# A minibinder against the tryptophan face of a cupin domain

A tryptophan on an exposed β-strand lay at the centre of this site, with other aromatic side chains and a few charged ones nearby. It belonged to the target, an (S)-ureidoglycine aminohydrolase cupin domain-containing protein. All structures, and every call on whether binding rose or fell, were computed and never checked by experiment.

Target sequence: MTTLASGIKLDSSPSEAELKSLGVTSWPTWGCEASNFPWSYSSTETAYVLKGRVIVTPDGGEPVEVKAGDLVTFPAGMSCTWDVKEAVHKHYKFH

Starting minibinder, 88 residues: QLYVEFTVRLTDKNGNSIRQYFSIPEESPIGKRVLRAFKKLSKKGKLTLSREEFLKNFGDPREFLHVGPEKYEIFEFELPESSQKLLQ

In the starting model, binder strand 2 paired with the target strand carrying that tryptophan, W30, while a binder loop lay across target F37, W39, Y92 and F94. Each variant was compared with its parent, the best design up to that point. Below, target residues are marked as such, and all others are the binder's.

## The paired strand and the aromatic patch

S23M changed a strand 2 serine whose backbone hydrogen-bonded to target T29. The result was a predicted loss, and the serine stayed. M23 kept the backbone pairing and rested against the threonine, but another hydrogen bond to that residue disappeared, as did one between Y21 and target E33. New contacts from R19 and E63 apparently did not compensate.

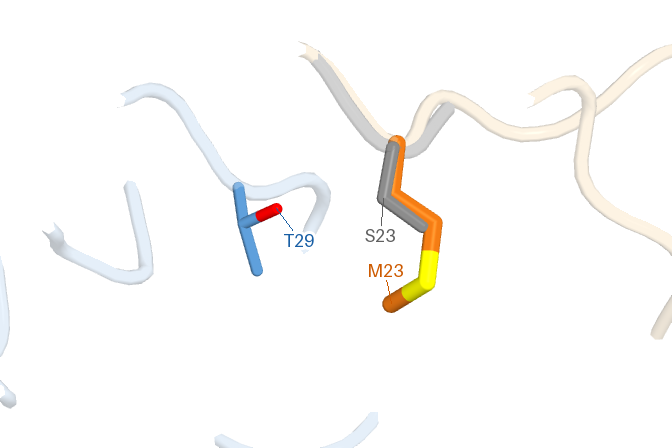
S23M beside target T29, with the old side chain in gray, the new one in orange and the target in blue. These views use one predicted model apiece and draw its polar contacts as dashes; some don't hold up in repeat predictions, and the text doesn't count them.

H66P replaced a loop histidine that lay against target W30, Y92 and F94. Predicted binding was essentially unchanged, and the parent was kept. The proline sat on target W30 and W39, so one set of ring contacts may have substituted for another.

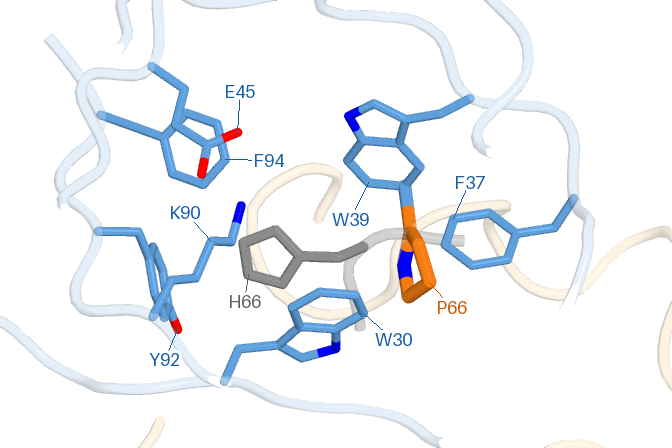
H66P among target W30, F37, W39, E45, K90, Y92 and F94.

R19K, F22R and I24F came together on strand 2. R19 had formed a salt bridge with target E33, F22 had covered target W30, and I24 had grazed target P28 and Y92. A large predicted loss ruled this variant out. It could not be placed reliably on the target, leaving no contacts to interpret. Putting a charge where a phenyl ring had met the tryptophan was a plausible cause, though any of the mutations could have contributed.

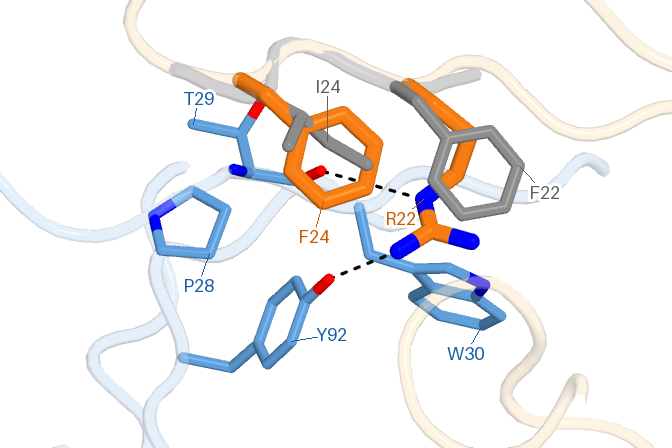
F22R and I24F with target P28, T29, W30 and Y92.

L65Q altered a loop leucine that only brushed target W30. It brought a predicted gain and was carried forward. Q65 settled against target W30, K90 and Y92 and hydrogen-bonded to target E45 and K90, while R19 gained backbone pairing with target E33. An amide can donate a hydrogen bond to a carboxylate and accept one from a lysine, which probably suited this charged spot among the rings better than a hydrocarbon side chain did.

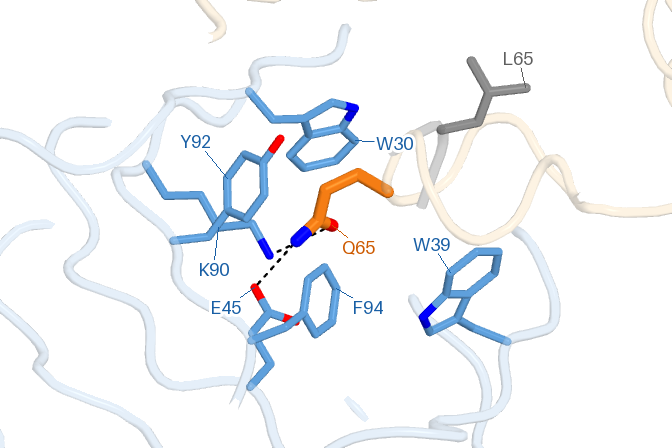
L65Q with target W30, W39, E45, K90, Y92 and F94.

## The strand and loop around target W30 and W39

The next variant combined Q20V, R62K and G68L. On strand 2, Q20 had hydrogen-bonded to target W30 and lain against both it and target C32. In the loop, R62 had leaned on target W39, which G68 just reached. The combination gave a predicted loss and was dropped. V20 kept the packing without the hydrogen bond, K62 moved to target S43, F94 and the backbone of target H95, and L68 found no lasting partner. The missing bond to the tryptophan may have mattered, but this variant could not separate the effects.

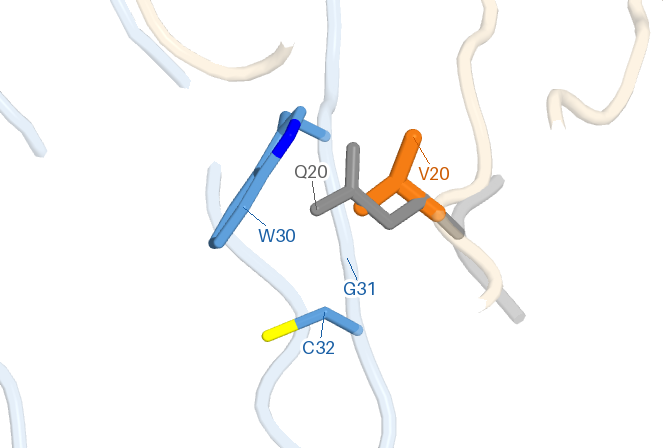
Q20V beside target W30, G31 and C32.

N14D, E63D and E70P changed loop residues that had no consistent contact with the target. Together they produced a predicted gain, and all three joined L65Q in the parent. D63 lightly touched target S42 and F94, D14 and P70 made no stable contact, and H66 gained a hydrogen bond to target K90. A subtle reshaping of the interface loop was a possible explanation, with no single mutation identifiable as the cause.

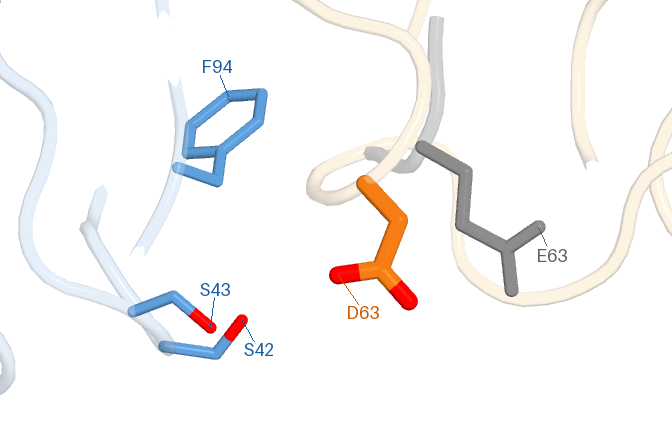
E63D near target S42, S43 and F94.

Q20V was then made alone, replacing the glutamine that met target W30 and C32. The predicted loss was large, and the parent stood. Valine still touched both residues but could not hydrogen-bond to the tryptophan. Farther away, Y3 and K71 lost their bonds to the target backbone at S26 and N36, respectively. This suggested that the glutamine's amide helped position the whole binder.

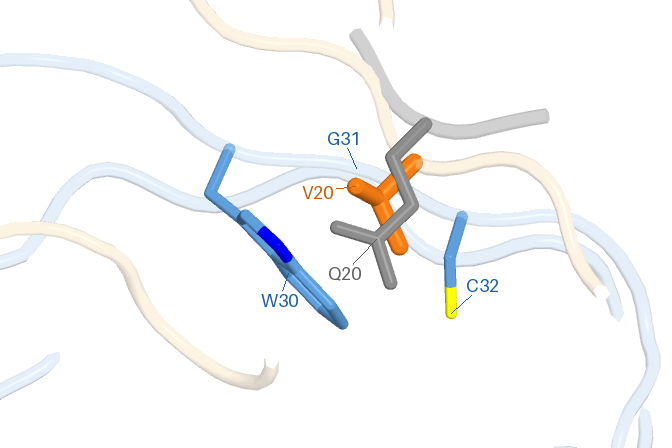
Q20V against target W30, G31 and C32.

Another variant joined Q20V to S17T and G68E. Q20 had been bonded to target W30, S17 on the same strand had no regular target partner, and G68 had skimmed target W39. This set was discarded after a large predicted loss. Neither T17 nor E68 engaged the target, V20 again lacked the hydrogen bond, and Q65 lost its bond to target E45 and its packing with target Y92. Given its effect alone, Q20V was probably enough to explain the result.

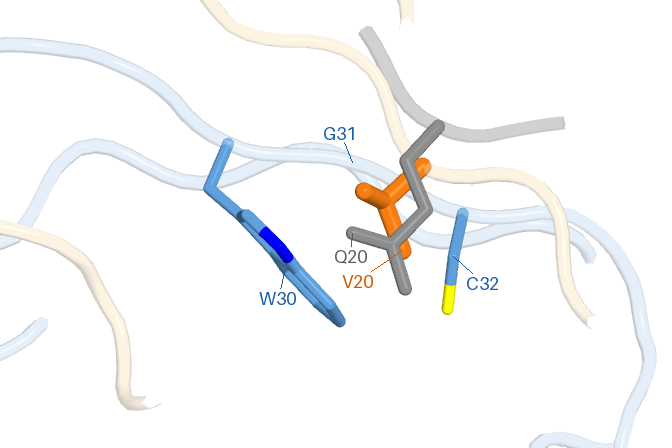
Q20V with target W30, G31 and C32.

## Helix 1 and the rim near target S42

I30F enlarged a helix 1 residue that made no sustained contact with the target. It was neutral in the prediction and was not adopted. The phenylalanine also stayed clear of the target, so the helix seemed to tolerate the ring without affecting the interface.

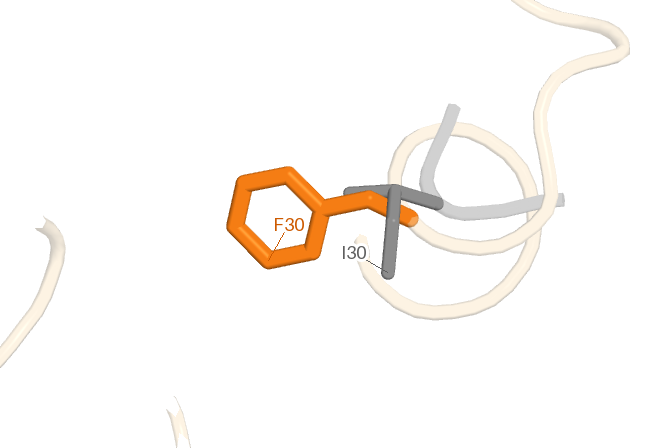
I30F, with no target residue close enough to be drawn.

R62K, by itself, shortened the loop residue lying against target W39 and S42. Predicted binding held about level, and the arginine was retained. K62 made only glancing contact with target S42, S43 and F94, which implied that the arginine's packing at this rim contributed little.

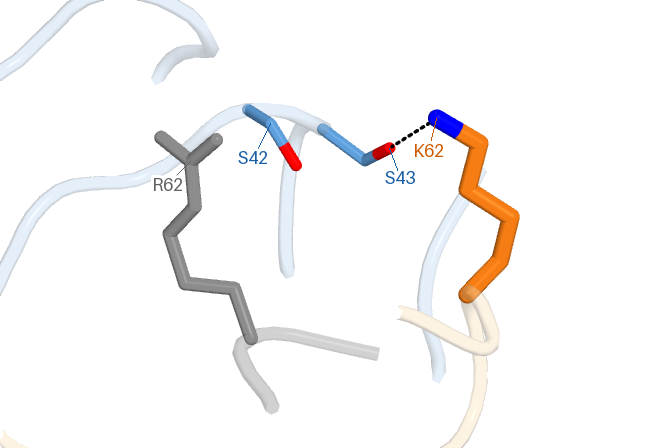
R62K near target S42 and S43, with the old binder laid onto the new pose.

D60E lengthened a loop aspartate that just reached target S42. There was no appreciable predicted change, so the parent remained. E60 had no persistent contact, Q65 picked up target F94, and H66 lost its hydrogen bond to target K90. The length of this peripheral acid appeared unimportant.

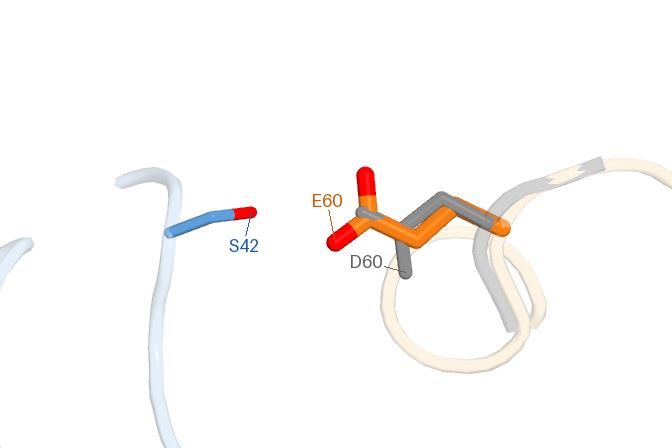
D60E near target S42.

## The central tryptophan and the surrounding framework

Q20I put a branched hydrophobic side chain in place of the glutamine contacting target W30 and C32. A large predicted loss followed, and Q20 was kept. I20 touched only the tryptophan and made no hydrogen bond, while the loop lost contacts with target N36, F37 and W39. Isoleucine offered more bulk than valine with a similar result, pointing to the missing amide, although the β-branching they share may also have fitted poorly.

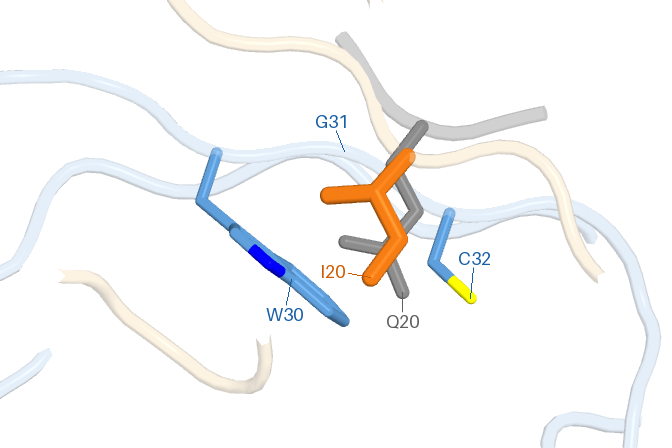
Q20I beside target W30, G31 and C32.

F22Q exchanged the strand 2 ring resting on target W30 for an amide. The variant showed a predicted loss and was set aside. Q22 still met the tryptophan and added a hydrogen bond to target Y92, while H66 lost its bond to target K90. The new polar contact probably could not replace the broad nonpolar surface of phenylalanine.

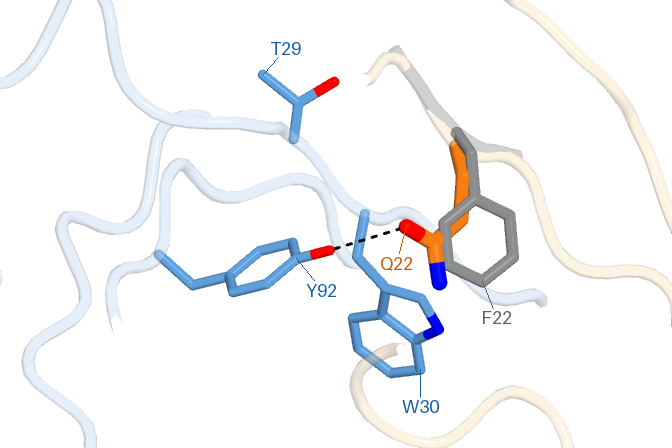
F22Q with target T29, W30 and Y92.

A37V added bulk at a helix 1 position with no stable target contact. The outcome was a predicted gain, and this variant became the parent. V37 did not engage the target either, so the contacts offered no explanation. Better packing within the binder was one possibility.

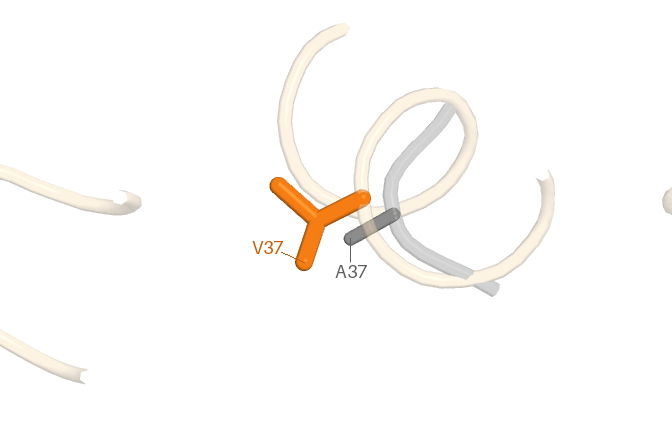
A37V, with no target residue near enough to show.

Q20V, R62K and Y72I were combined on this new parent. Q20 had held target W30 and C32, R62 had lain along target W39, S40 and S42, and the loop residue Y72 had grazed target S35. The variant suffered a large predicted loss and went no further. V20 packed without a hydrogen bond, K62 merely brushed target F94, and I72 had no lasting contact. Since R62K alone had been neutral, Q20V was the likeliest cause, though Y72I was never tested separately.

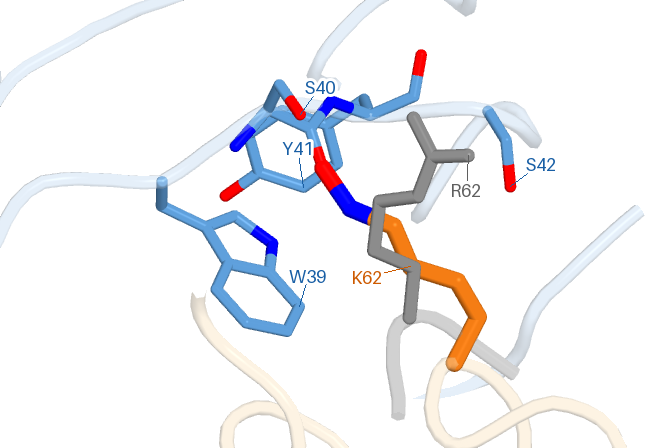
R62K beside target W39, S40, Y41 and S42.

F22T, R62F and K71S changed the ring on target W30, the arginine along target W39, S40 and S42, and a loop lysine bonded to the backbone of target N36. These mutations were rejected with a large predicted loss. T22 only skimmed target T29, W30 and Y92, F62 scarcely reached target F94, and S71 lost the lysine's bond. The backbone pairing of R19 with target E33 also went. Uncovering the tryptophan would fit the F22Q result, but the other mutations may have shared the blame.

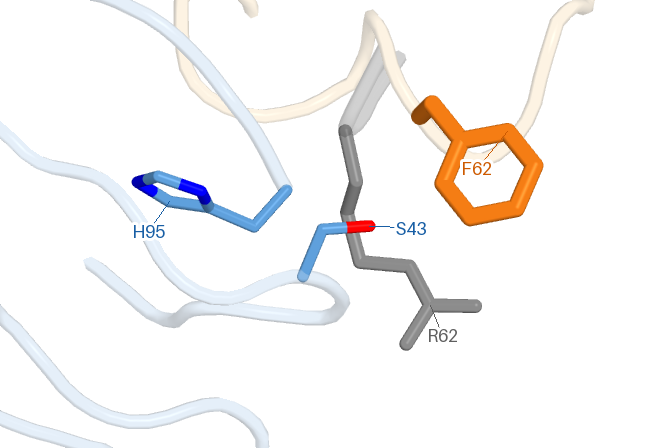
R62F near target S43 and H95, with the old binder laid onto the new pose.

Q20V was also made alone on the parent carrying A37V, where the glutamine still bonded to target W30 and touched target C32. Once more the predicted loss was large, and the glutamine stayed. V20 preserved only the packing, Y3 let go of target S26, and R19 lost its backbone pairing with target E33. The helix mutation evidently had not relieved the dependence on Q20.

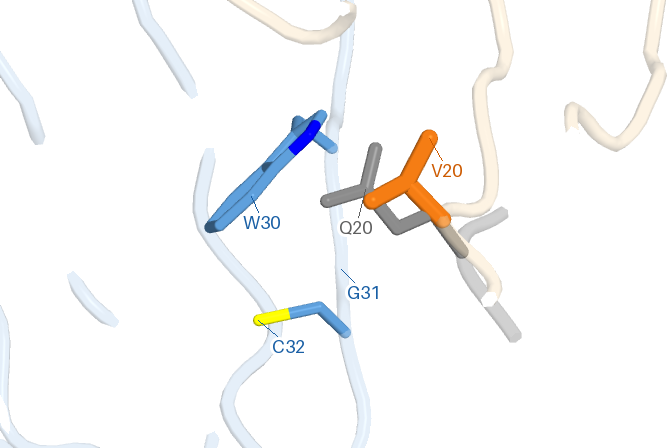
Q20V next to target W30, G31 and C32.

## The whole interface

The best design carried N14D, A37V, E63D, L65Q and E70P, which together gave a large predicted gain over the start and a confidently modelled interface.

Final sequence: QLYVEFTVRLTDKDGNSIRQYFSIPEESPIGKRVLRVFKKLSKKGKLTLSREEFLKNFGDPRDFQHVGPPKYEIFEFELPESSQKLLQ

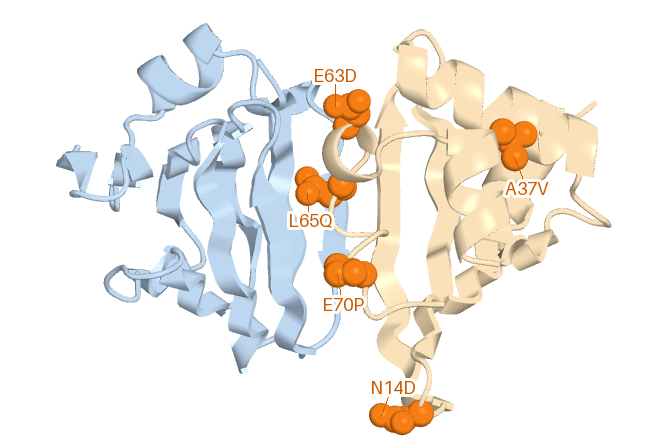
The final complex, with the target in pale blue, the binder in pale orange and the side chains that differ from the start as orange spheres.

The predictions favored a binder that paired the backbones of R19, Y21 and S23 with target E33, G31 and T29, and then surrounded target W30 with side chains. That called for a hydrogen-bonding glutamine at position 20, an aromatic ring at 22, and a glutamine at 65 reaching toward target E45 and K90. H66 covered target W30, F37, W39 and W82 in the final model, although proline had been tolerated there in the starting design. Rim positions 60 and 62 accepted substitutions of like charge, and valine was preferred to alanine at 37, away from the interface.

The predictions argued against methionine at 23, a smaller polar residue at 22 and, most consistently, valine or isoleucine at 20. Aromatic as this site was, they favored keeping hydrogen-bonding side chains at 20 and 65 alongside the ring at 22.